The target is the GST C-terminal domain of mouse aminoacyl tRNA synthase complex-interacting multifunctional protein 2 (AIMP2): LFGQKHNAVTLTLIDSWVDIAMFQLREGSSKEKAAVFRSMNSALGRSPWLVGNELTVADVVLWSVLQQTGGSSGAAPTNVQRWLKSCENLAPFSTALQ

The starting binder is an antibody Fv: VH: QVQLQESGPGLVKPSETLSLTCTVSGFSSSRYQDHWVRQAPGKGLEWLGVIFYNGATYYNTPFTSRLTISVDTSKNQFSLKLSSVTAADTAVYYCARSGGIRSAHWGQGTLVTVSS VL: EIVLTQSPDFQSVTPKEKVTITCRASQSVLFPLHWYQQKPDQSPKLLIKHISILQSGIPSRFSGSGSGTDFTLTINSLEAEDAATYYCQQSGSGPFTFGQGTKLEIK

The two are predicted to dock like this:
Amino acid sequence: LFGQKHNAVTLTLIDSWVDIAMFQLREGSSKEKAAVFRSMNSALGRSPWLVGNELTVADVVLWSVLQQTGGSSGAAPTNVQRWLKSCENLAPFSTALQ
Amino acid sequence: QVQLQESGPGLVKPSETLSLTCTVSGFSSSRYQDHWVRQAPGKGLEWLGVIFYNGATYYNTPFTSRLTISVDTSKNQFSLKLSSVTAADTAVYYCARSGGIRSAHWGQGTLVTVSS
Amino acid sequence: EIVLTQSPDFQSVTPKEKVTITCRASQSVLFPLHWYQQKPDQSPKLLIKHISILQSGIPSRFSGSGSGTDFTLTINSLEAEDAATYYCQQSGSGPFTFGQGTKLEIK
């Protein structure tokens, strides 16, 4: 992906999102999962993708985990709902939509 | 067992370059980020900078002109060079590695004294 | 730069009591907010990552919470071995920063 195009702080944030996906979102309690959605909604209020103006592996991994865990069948926050629609247009990683 | 060990001179003269190496063993991932953190005697922790396995760096603002962090993936080593040191650079220097934010492995720390 | 201000700077506490240490950020921190423990003459040890994720080998009496600019480390039923200095750290915005530390002593 775009690792060499990002500064180390951006790369650290991308890695942090991947951590959250694999730990709190996939395996967490309902409370922890709700906190992930709040954090996503906050980040997506500032940018179209989780880590800024470009799609990163953070978006792909978060999207993939959400598809594996049944999606956001609860009412997702507004910015997350918008992001979910944007992710449905991800050709390389949209197989879980089927 | 992941182990990190700082090495380098414990005494450095003012105006010279402080040079430290961190040697990593037991770490199996090809993806990691390496940090240098220091602690002046009796003071708190100060983050100096980070280097990723692919060479991407970010240095704390006061150090951008004096600090170089490098990584040698073939030797499982990363290093710090801090130029033009003064007594204010006297501190315990720690190296740390993580395979992401979730796992941090720290060296024992090494005291570097800047004195004539 | 995000400044992290911890409270209190120092606290002397009785074993078995609940201890709360706060970390206040000068700007909103999303979730990469971590807590470290440092005992005298030792390296820092990561206790909690991403606000609330307890690290392997860390006793369940440690917990973290918070959002936005206000974060808390809680130690339920303090043990003598918990005497140490505690630091919060953020890694969501560069440069990464530590709080000034909270020294915890046992009465």
């Amino acid at each position: 992906l775009f690792g060499q195009k990002h500064n180390a702080v951006t790369l650290t944030l991308i890695d942090s999102w991947v951590d959250i996906a694999m730990f709190q979102l996939r395996e967490g309690s309902s409370k922890e999962k709700a906190a992930v959605f709040r954090s996503m909604n906050s980040a997506l209020g500032r940018s179209p993708w989780l880590v800024g103006n470009e799609l990163t592996v953070a978006d792909v991994v978060l999207w993939s985990v959400l598809q594996q865990t049944g999606g956001s069948s609860g009412a997702a926050p507004t910015n997350v709902q918008r992001w979910l629609k944007s992710c449905e247009n991800l050709a390389p990683f949209s197989t879980a939509l089927q | 067992q992941v182990q990190l060990q700082e090495s380098g001179p414990g005494l450095v003269k003012p105006s010279e370059t402080l040079s430290l190496t961190c040697t990593v063993s037991g770490f199996s991932s090809s993806r990691y980020q390496d940090h240098w953190v220091r602690q002046a005697p009796g003071k708190g922790l100060e983050w100096l900078g980070v280097i990723f396995y692919n060479g991407a760096t970010y240095y704390n603002t006061p150090f951008t002109s004096r600090l170089t962090i490098s990584v040698d993936t073939s030797k499982n080593q990363f290093s710090l060079k801090l130029s033009s040191v003064t007594a204010a650079d006297t501190a315990v220097y720690y190296c740390a590695r993580s395979g992401g934010i979730r796992s941090a492995h720290w060296g024992q720390g090494t005291l570097v004294t800047v004195s004539s | 730069e995000i400044v992290l201000t911890q409270s209190p700077d120092f606290q002397s506490v009785t074993p078995k009591e609940k201890v709360t240490i706060t970390c206040r950020a000068s700007q909103s921190v999303l979730f990469p907010l971590h807590w470290y423990q440092q005992k005298p003459d030792q390296s820092p040890k990561l206790l909690i990552k991403h606000i609330s994720i307890l690290q392997s080998g860390i006793p369940s009496r440690f917990s973290g919470s918070g959002s936005g600019t206000d974060f808390t480390l809680t130690i339920n039923s303090l043990e003598a071995e918990d005497a140490a200095t505690y630091y919060c750290q953020q890694s969501g915005s560069g440069p990464f920063t530590f709080g000034q530390g909270t020294k915890l002593e046992i009465k």

The site is mostly helical. After loop residues H6 and N7 comes a largely nonpolar patch of A8, V9, L11, T12 and L13, then the acidic D15 and D19 alongside S16, W17, I20, F23 and Q24. A second helical stretch contributes S39, S42, A43 and R46.

Antibody residues always carry VH or VL and are numbered sequentially along each chain; unprefixed residues belong to the target. Each design is built on the best one so far, the working design, and compared with it. All structures and outcomes here are computed, and none comes from a bench measurement.

## Design 1: CDR-H2 and CDR-L1

VH Y58V + VL P32N is predicted to diminish binding. The tyrosine at VH 58 lies against V9, whereas the shorter valine meets A8 instead. VL P32 only grazes L13 and S16, and asparagine there forms a hydrogen bond to S16. Uncovering V9 may cost more than that bond returns, but the two mutations cannot be judged separately.

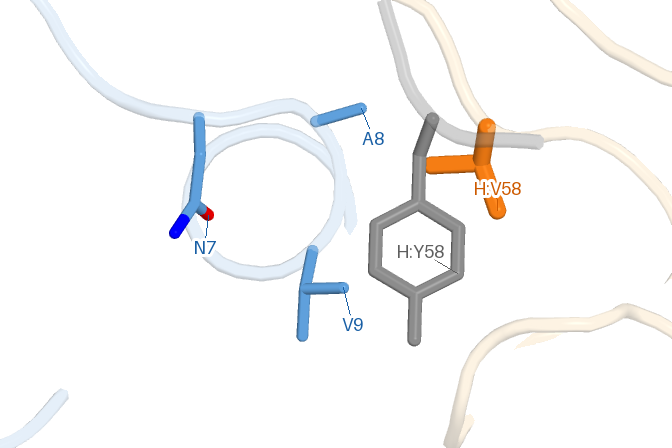
VH Y58V beside N7, A8 and V9, with the old side chain gray, the new one orange and target residues blue. Throughout, dashed lines are the polar contacts of just the one model drawn; some don't hold up in repeat predictions, and the text doesn't count them.

## Design 2: Tryptophan at VH 58

VH Y58W alone gives a predicted loss. The larger ring reaches both A8 and V9, but VL F96 loses its own contact with V9. A plausible reading is that the indole disturbs the way the two chains share this small hydrophobic side chain.

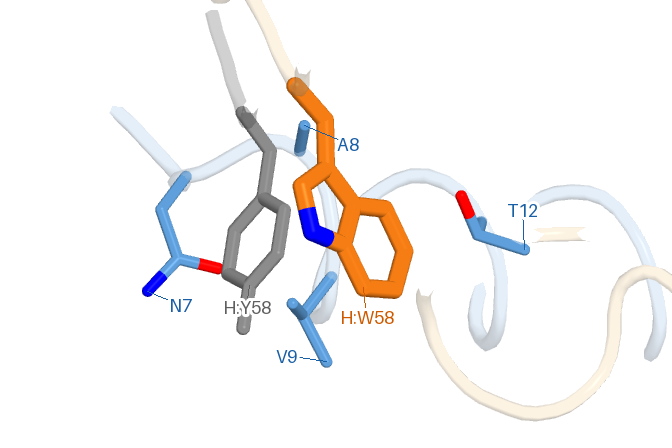
VH Y58W with target residues N7, A8, V9 and T12.

## Design 3: Two VL phenylalanines

With VL F31N + VL F96H, predicted binding is weaker. VL F31 spreads across S16, W17 and I20; asparagine keeps only I20 of these and adds a hydrogen bond to S39. VL F96 covers V9 and T12, while histidine merely brushes T12. Both mutations put polar groups against largely nonpolar surface, which probably suits the phenyl rings better.

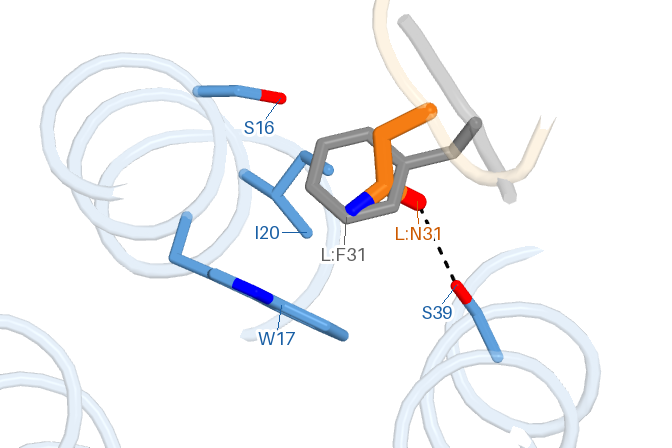
VL F31N among S16, W17, I20 and S39.

## Design 4: Changes in four loops

VH Q33S + VH F52Y + VL L30F + VL F96R produces a large predicted loss. The complex can no longer be modelled reliably, so there are no new contacts to interpret. Beforehand, VH F52 rests on A8, L11 and T12, and VL F96 on V9 and T12. A charged arginine beside V9 is one suspect, though any of the mutations could contribute.

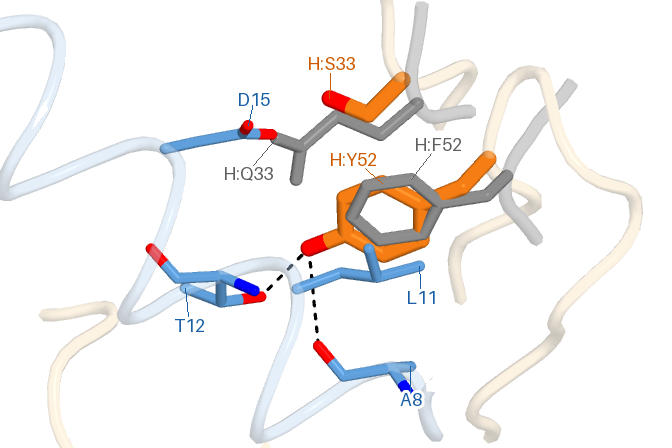
VH F52Y and VH Q33S with A8, L11, T12 and D15.

## Design 5: Tyrosine at VL 30

VL L30Y is disfavored by the calculation. Leucine nestles against W17, S39 and A43, bridging the two helical stretches. Tyrosine leaves these to lie on S42 and hydrogen-bond to R46. The new polar interaction apparently does not make up for the fit of a compact aliphatic side chain.

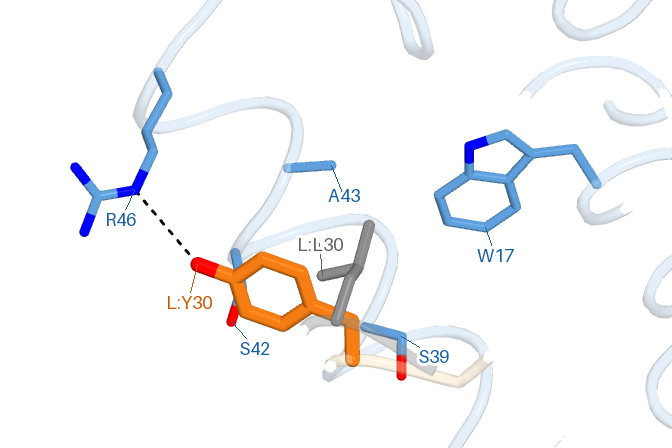
VL L30Y near W17, S39, S42, A43 and R46.

## Design 6: Leucine at VH 52

VH F52L is predicted to boost binding. Leucine retains the phenylalanine's contacts with A8 and L11 and gives up T12, so the contacts alone do not explain the gain. Perhaps a smaller hydrophobe sits more comfortably against the helix. The mutation enters the working design, in which VL L30 now lies against S42 and A43.

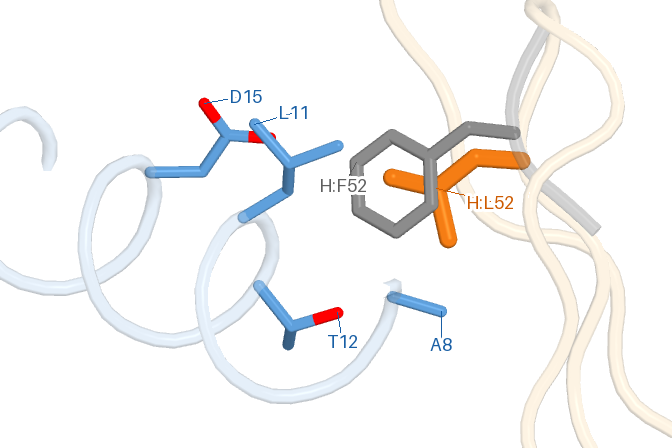
VH F52L beside A8, L11, T12 and D15.

## Design 7: CDR1 and CDR3 of both chains

VH R31H + VH G100T + VL F31I + VL G94M is predicted to destabilize the complex severely. VH R31 forms a salt bridge with D15, whereas histidine makes no lasting contact. Isoleucine at VL 31 keeps W17 and I20 but trades S16 for S39. There is new packing too, from VH T100 on D15 and VL M94 on A8, V9 and T12. The broken charge pair is a likely contributor, and the added packing does not rescue the combination.

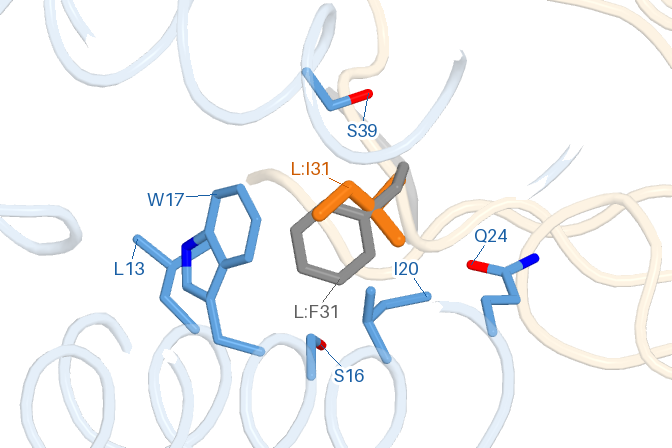
VL F31I with S16, W17, I20, S39 and nearby target residues.

## Design 8: CDR-H2, CDR-H3 and CDR-L1

The calculation disfavors VH L52Y + VH G100S + VL L30I + VL P32L. VH Y52 keeps A8 and L11 while adding hydrogen bonds to T12, D15 and the helix backbone. VL I30 reaches W17, S39, A43 and R46, VL L32 settles on L13 and S16, and VH S100 has no persistent partner. The interface looks richer, so the result is hard to explain. One possible cost is that VH Q33 loses its hydrogen bond to D15.

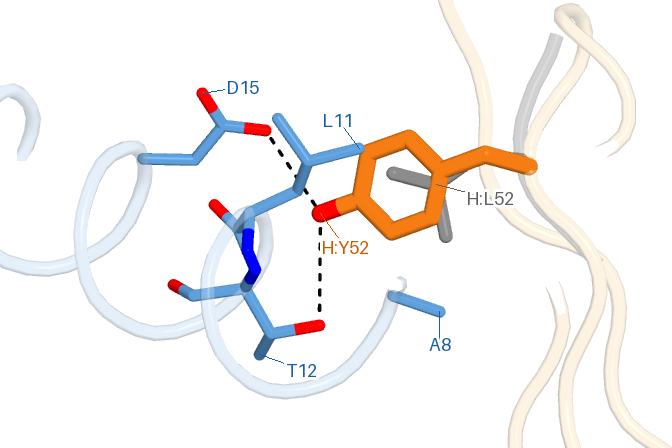
VH L52Y facing A8, L11, T12 and D15.

## Design 9: CDR-H3 and the VL loops

Predicted binding is much weaker with VH I101T + VL F31L + VL S52R + VL S93W. VH I101 lies against D19 and F23, which threonine hardly reaches, and leucine at VL 31 lets go of S16. Arginine at VL 52 exchanges the serine's hydrogen bond to Q24 for one to S39, but lands close to the similarly charged R38. VL W93, like the serine before it, only skims V9. Charge repulsion and thinner packing on F23 may together outweigh a new salt bridge from VH R102 to E32.

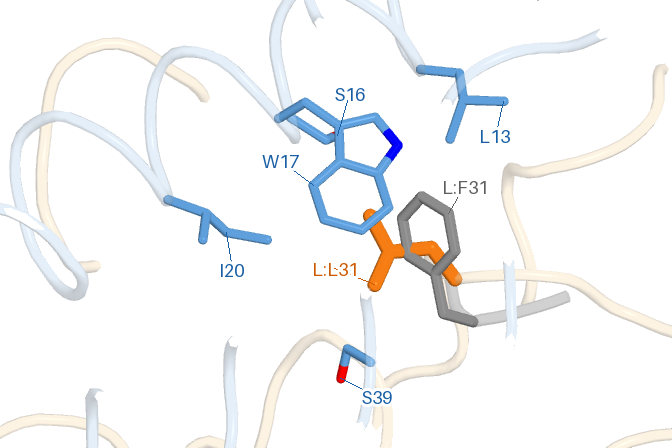
VL F31L near S16, W17 and I20, with the old binder superimposed on the new pose.

## Design 10: Methionines in CDR-H2

VH L52M + VH Y58M + VH R102S + VL S52H leaves predicted binding about the same, and the working design stays as it is. VH M52 preserves the contacts with A8 and L11, and VH M58 covers A8 and V9. Meanwhile VH 102 loses F23 and VL 52 loses its hydrogen bond to Q24. Either those interactions matter little, or new ones, such as VH Y53 and VH N54 against L11, offset them.

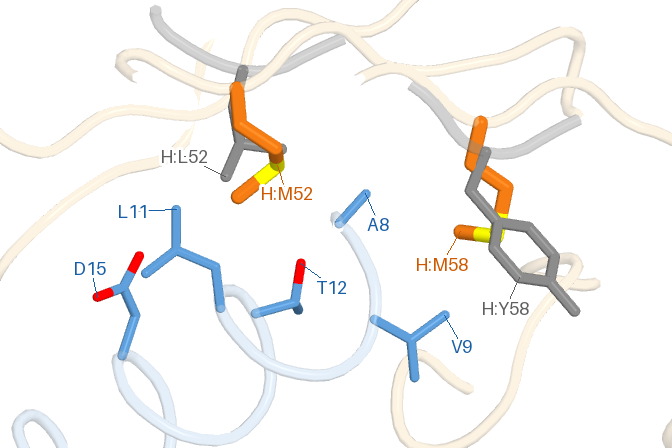
VH L52M and VH Y58M with A8, V9, L11, T12 and D15.

## Design 11: A tyrosine and three aliphatic residues

VH L52Y + VL L30I + VL I53V + VL F96L is strongly disfavored by the calculation. No dependable bound arrangement emerges, so the cause remains open. In the working design VL I53 touches F23 and Q24, and VL F96 touches V9 and T12. Shrinking both may remove support at opposite ends of the site.

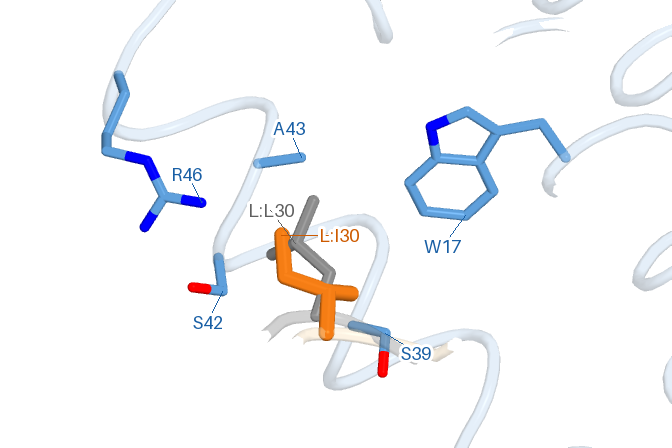
VL L30I with W17, S39, S42, A43 and R46.

## Design 12: VL 30 and VL 92

VL L30I + VL G92Q is a predicted gain. Isoleucine keeps the leucine's contacts with S42 and A43 and extends to S39 and R46. Glutamine lightly touches L13, as glycine does, and also approaches R46, while the backbone of VL S28 picks up a hydrogen bond to that arginine. The pair seems to improve the fit around R46, although neither mutation is tested alone. Both join the working design.

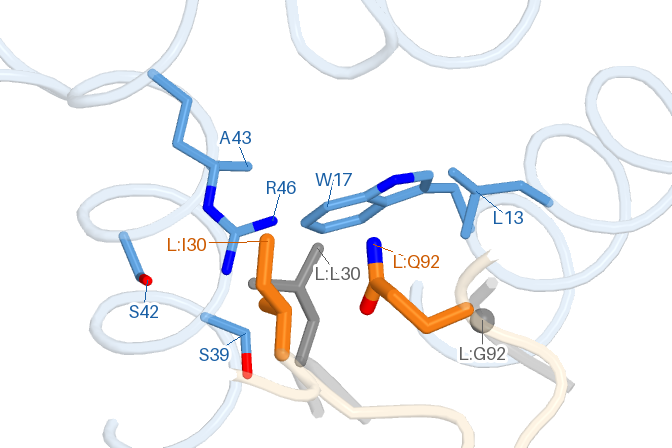
VL L30I and VL G92Q near L13, S39, S42, A43 and R46.

## Design 13: The VH loops and VL 53

A large predicted loss follows VH R31Y + VH L52Y + VH S98N + VL I53T. Tyrosine at VH 31 gives up the salt bridge to D15. VH Y52 hydrogen-bonds to D15 but leaves A8, and the bond from VH Q33 to D15 disappears. VL T53 replaces packing on F23 and Q24 with a hydrogen bond to Q24, while VH 98 stays clear of the target. As in design 7, D15 loses its positive partner, and a neutral hydroxyl may be a poor substitute.

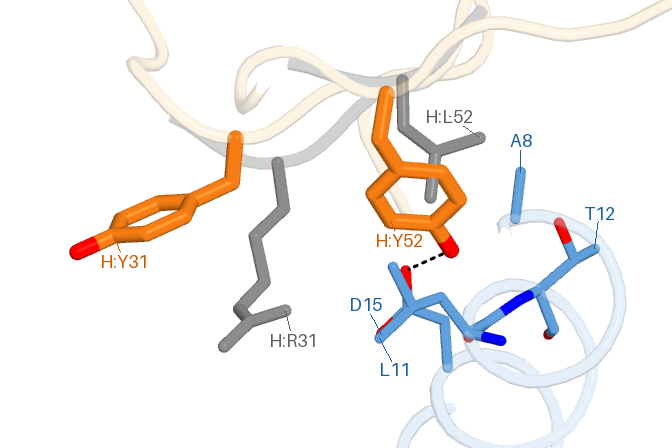
VH L52Y and VH R31Y with A8, L11, T12 and D15.

## Design 14: Serine at VH 100

VH G100S makes no appreciable difference to predicted binding and is not kept. Glycine has only a glancing contact with D19. Serine leans on F23 as VL I53 comes away from it, so the two changes may simply cancel.

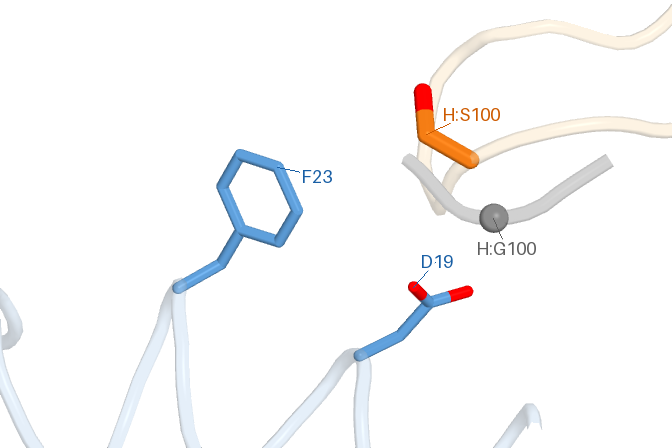
VH G100S beside D19 and F23.

## Design 15: CDR-H3, CDR-L1 and CDR-L3

VH G100Y + VL S28E + VL Q92S + VL S93M is predicted to destabilize the complex. VL S28 hydrogen-bonds to R46 through both backbone and side chain; glutamate substitutes a salt bridge and bonds to S42. VL S92 no longer reaches R46, and VL M93 remains marginal at V9. VH Y100 finds D15 and V18, but VH Q33 loses T12 and VL I53 loses F23. Surface salt bridges compete with water, and this one may return too little to cover those losses.

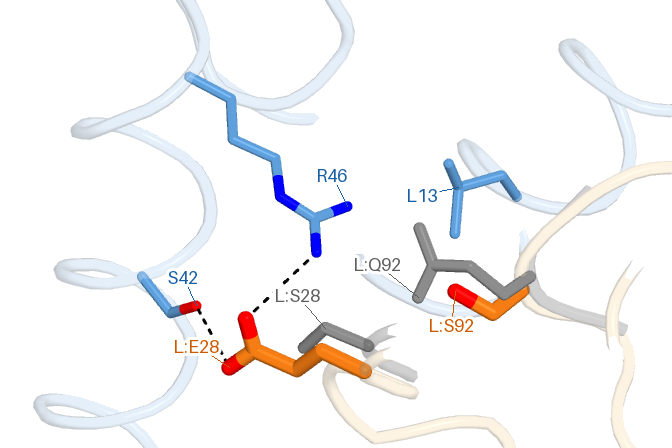
VL S28E and VL Q92S with L13, S42 and R46.

## Design 16: CDR-H3, CDR-L2 and CDR-L3

Predicted binding is stronger with VH S98I + VH G100S + VL I51T + VL S91T, and all four enter the working design. VH 98 and VL 51 make no sustained target contact before or after, while VH S100 and VL T91 just graze D19 and T12, respectively. The larger changes are in CDR-H2, where VH Y53 gains packing on L11 and a hydrogen bond to D15, and VH N54 bonds to the H6 backbone. In exchange, VH Q33 loses its bond to D15 and VL I53 leaves F23. The benefit may be indirect, through loop positioning, and cannot be assigned to one mutation.

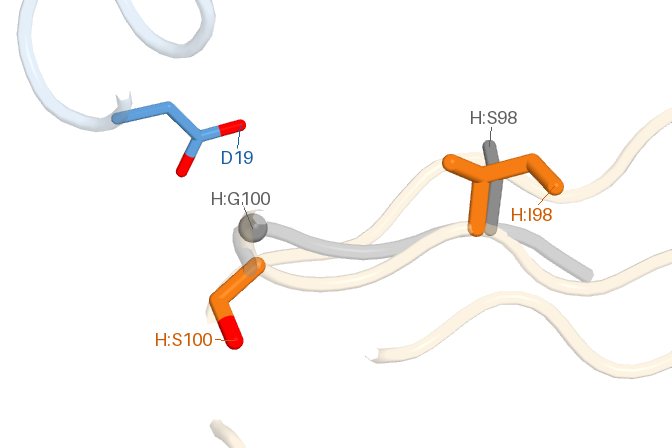
VH G100S and VH S98I with target residue D19.

## Design 17: VH 31 and three VL positions

VH R31Y + VL T51A + VL I53V + VL Q92G is predicted to diminish binding. The salt bridge to D15 goes again, and glycine at VL 92 drops the light contacts with V9 and R46. VL V53 still meets Q24, and VL 51 remains off the target. VH Y53 and VH N54 also withdraw from L11, and the bond to H6 breaks, suggesting that much of the cost falls on the VH side.

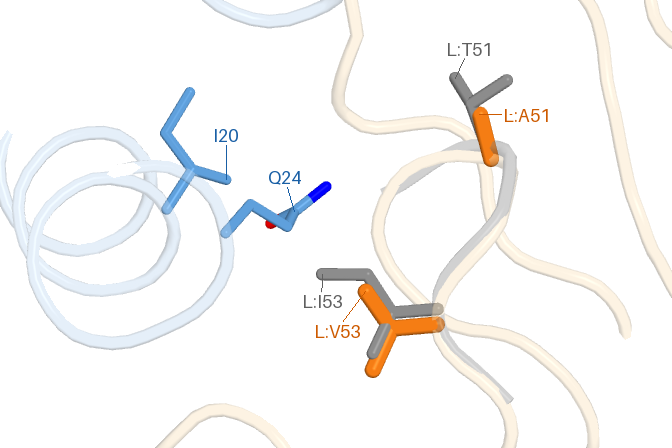
VL I53V and VL T51A with I20 and Q24.

## The resulting design and its lessons

Design 16 is the best overall, with far stronger predicted binding than the start and a confidently modelled interface. It carries VH F52L + VH S98I + VH G100S + VL L30I + VL I51T + VL S91T + VL G92Q.

Its sequence is: VH: QVQLQESGPGLVKPSETLSLTCTVSGFSSSRYQDHWVRQAPGKGLEWLGVILYNGATYYNTPFTSRLTISVDTSKNQFSLKLSSVTAADTAVYYCARIGSIRSAHWGQGTLVTVSS VL: EIVLTQSPDFQSVTPKEKVTITCRASQSVIFPLHWYQQKPDQSPKLLIKHTSILQSGIPSRFSGSGSGTDFTLTINSLEAEDAATYYCQQTQSGPFTFGQGTKLEIK

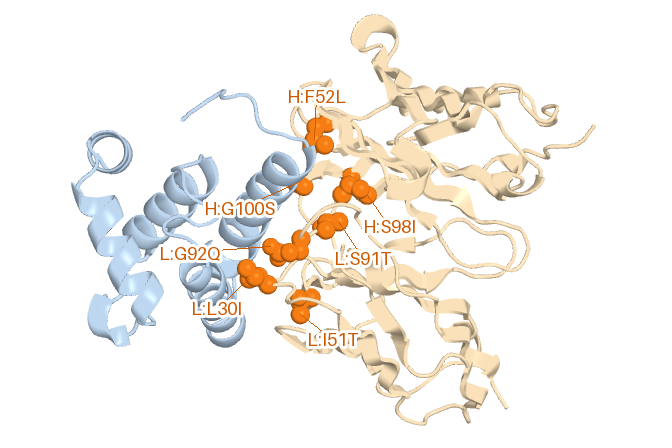
The whole final complex, with the target pale blue, the binder pale orange and side chains that differ from the start as orange spheres.

The predictions favor hydrophobic side chains of well-matched size: leucine at VH 52 against A8 and L11, tyrosine at VH 58 against V9, and a branched aliphatic residue at VL 30 near A43. Single mutations give the clearest evidence here, since the bulkier option fares worse at each position. Phenylalanine also appears preferred at VL 31, over S16, W17 and I20, and at VL 96, over V9 and T12, though both are only replaced in combinations.

Around that packing, the favored design gives each aspartate a positive partner and a hydrogen bond. D15 pairs with VH R31 and VH Y53, and D19 with framework VL K49, VL H50 and the backbone of VH I101. At the edges, VL S28 hydrogen-bonds to R46, VH N54 bonds to the H6 backbone, and VL I53 rests on Q24.

The calculations argue against trading nonpolar packing for an extra hydrogen bond. With less certainty, because the mutations come in groups, they also disfavor removing VH R31, putting tyrosine at VH 52 and bringing a positive charge close to R38.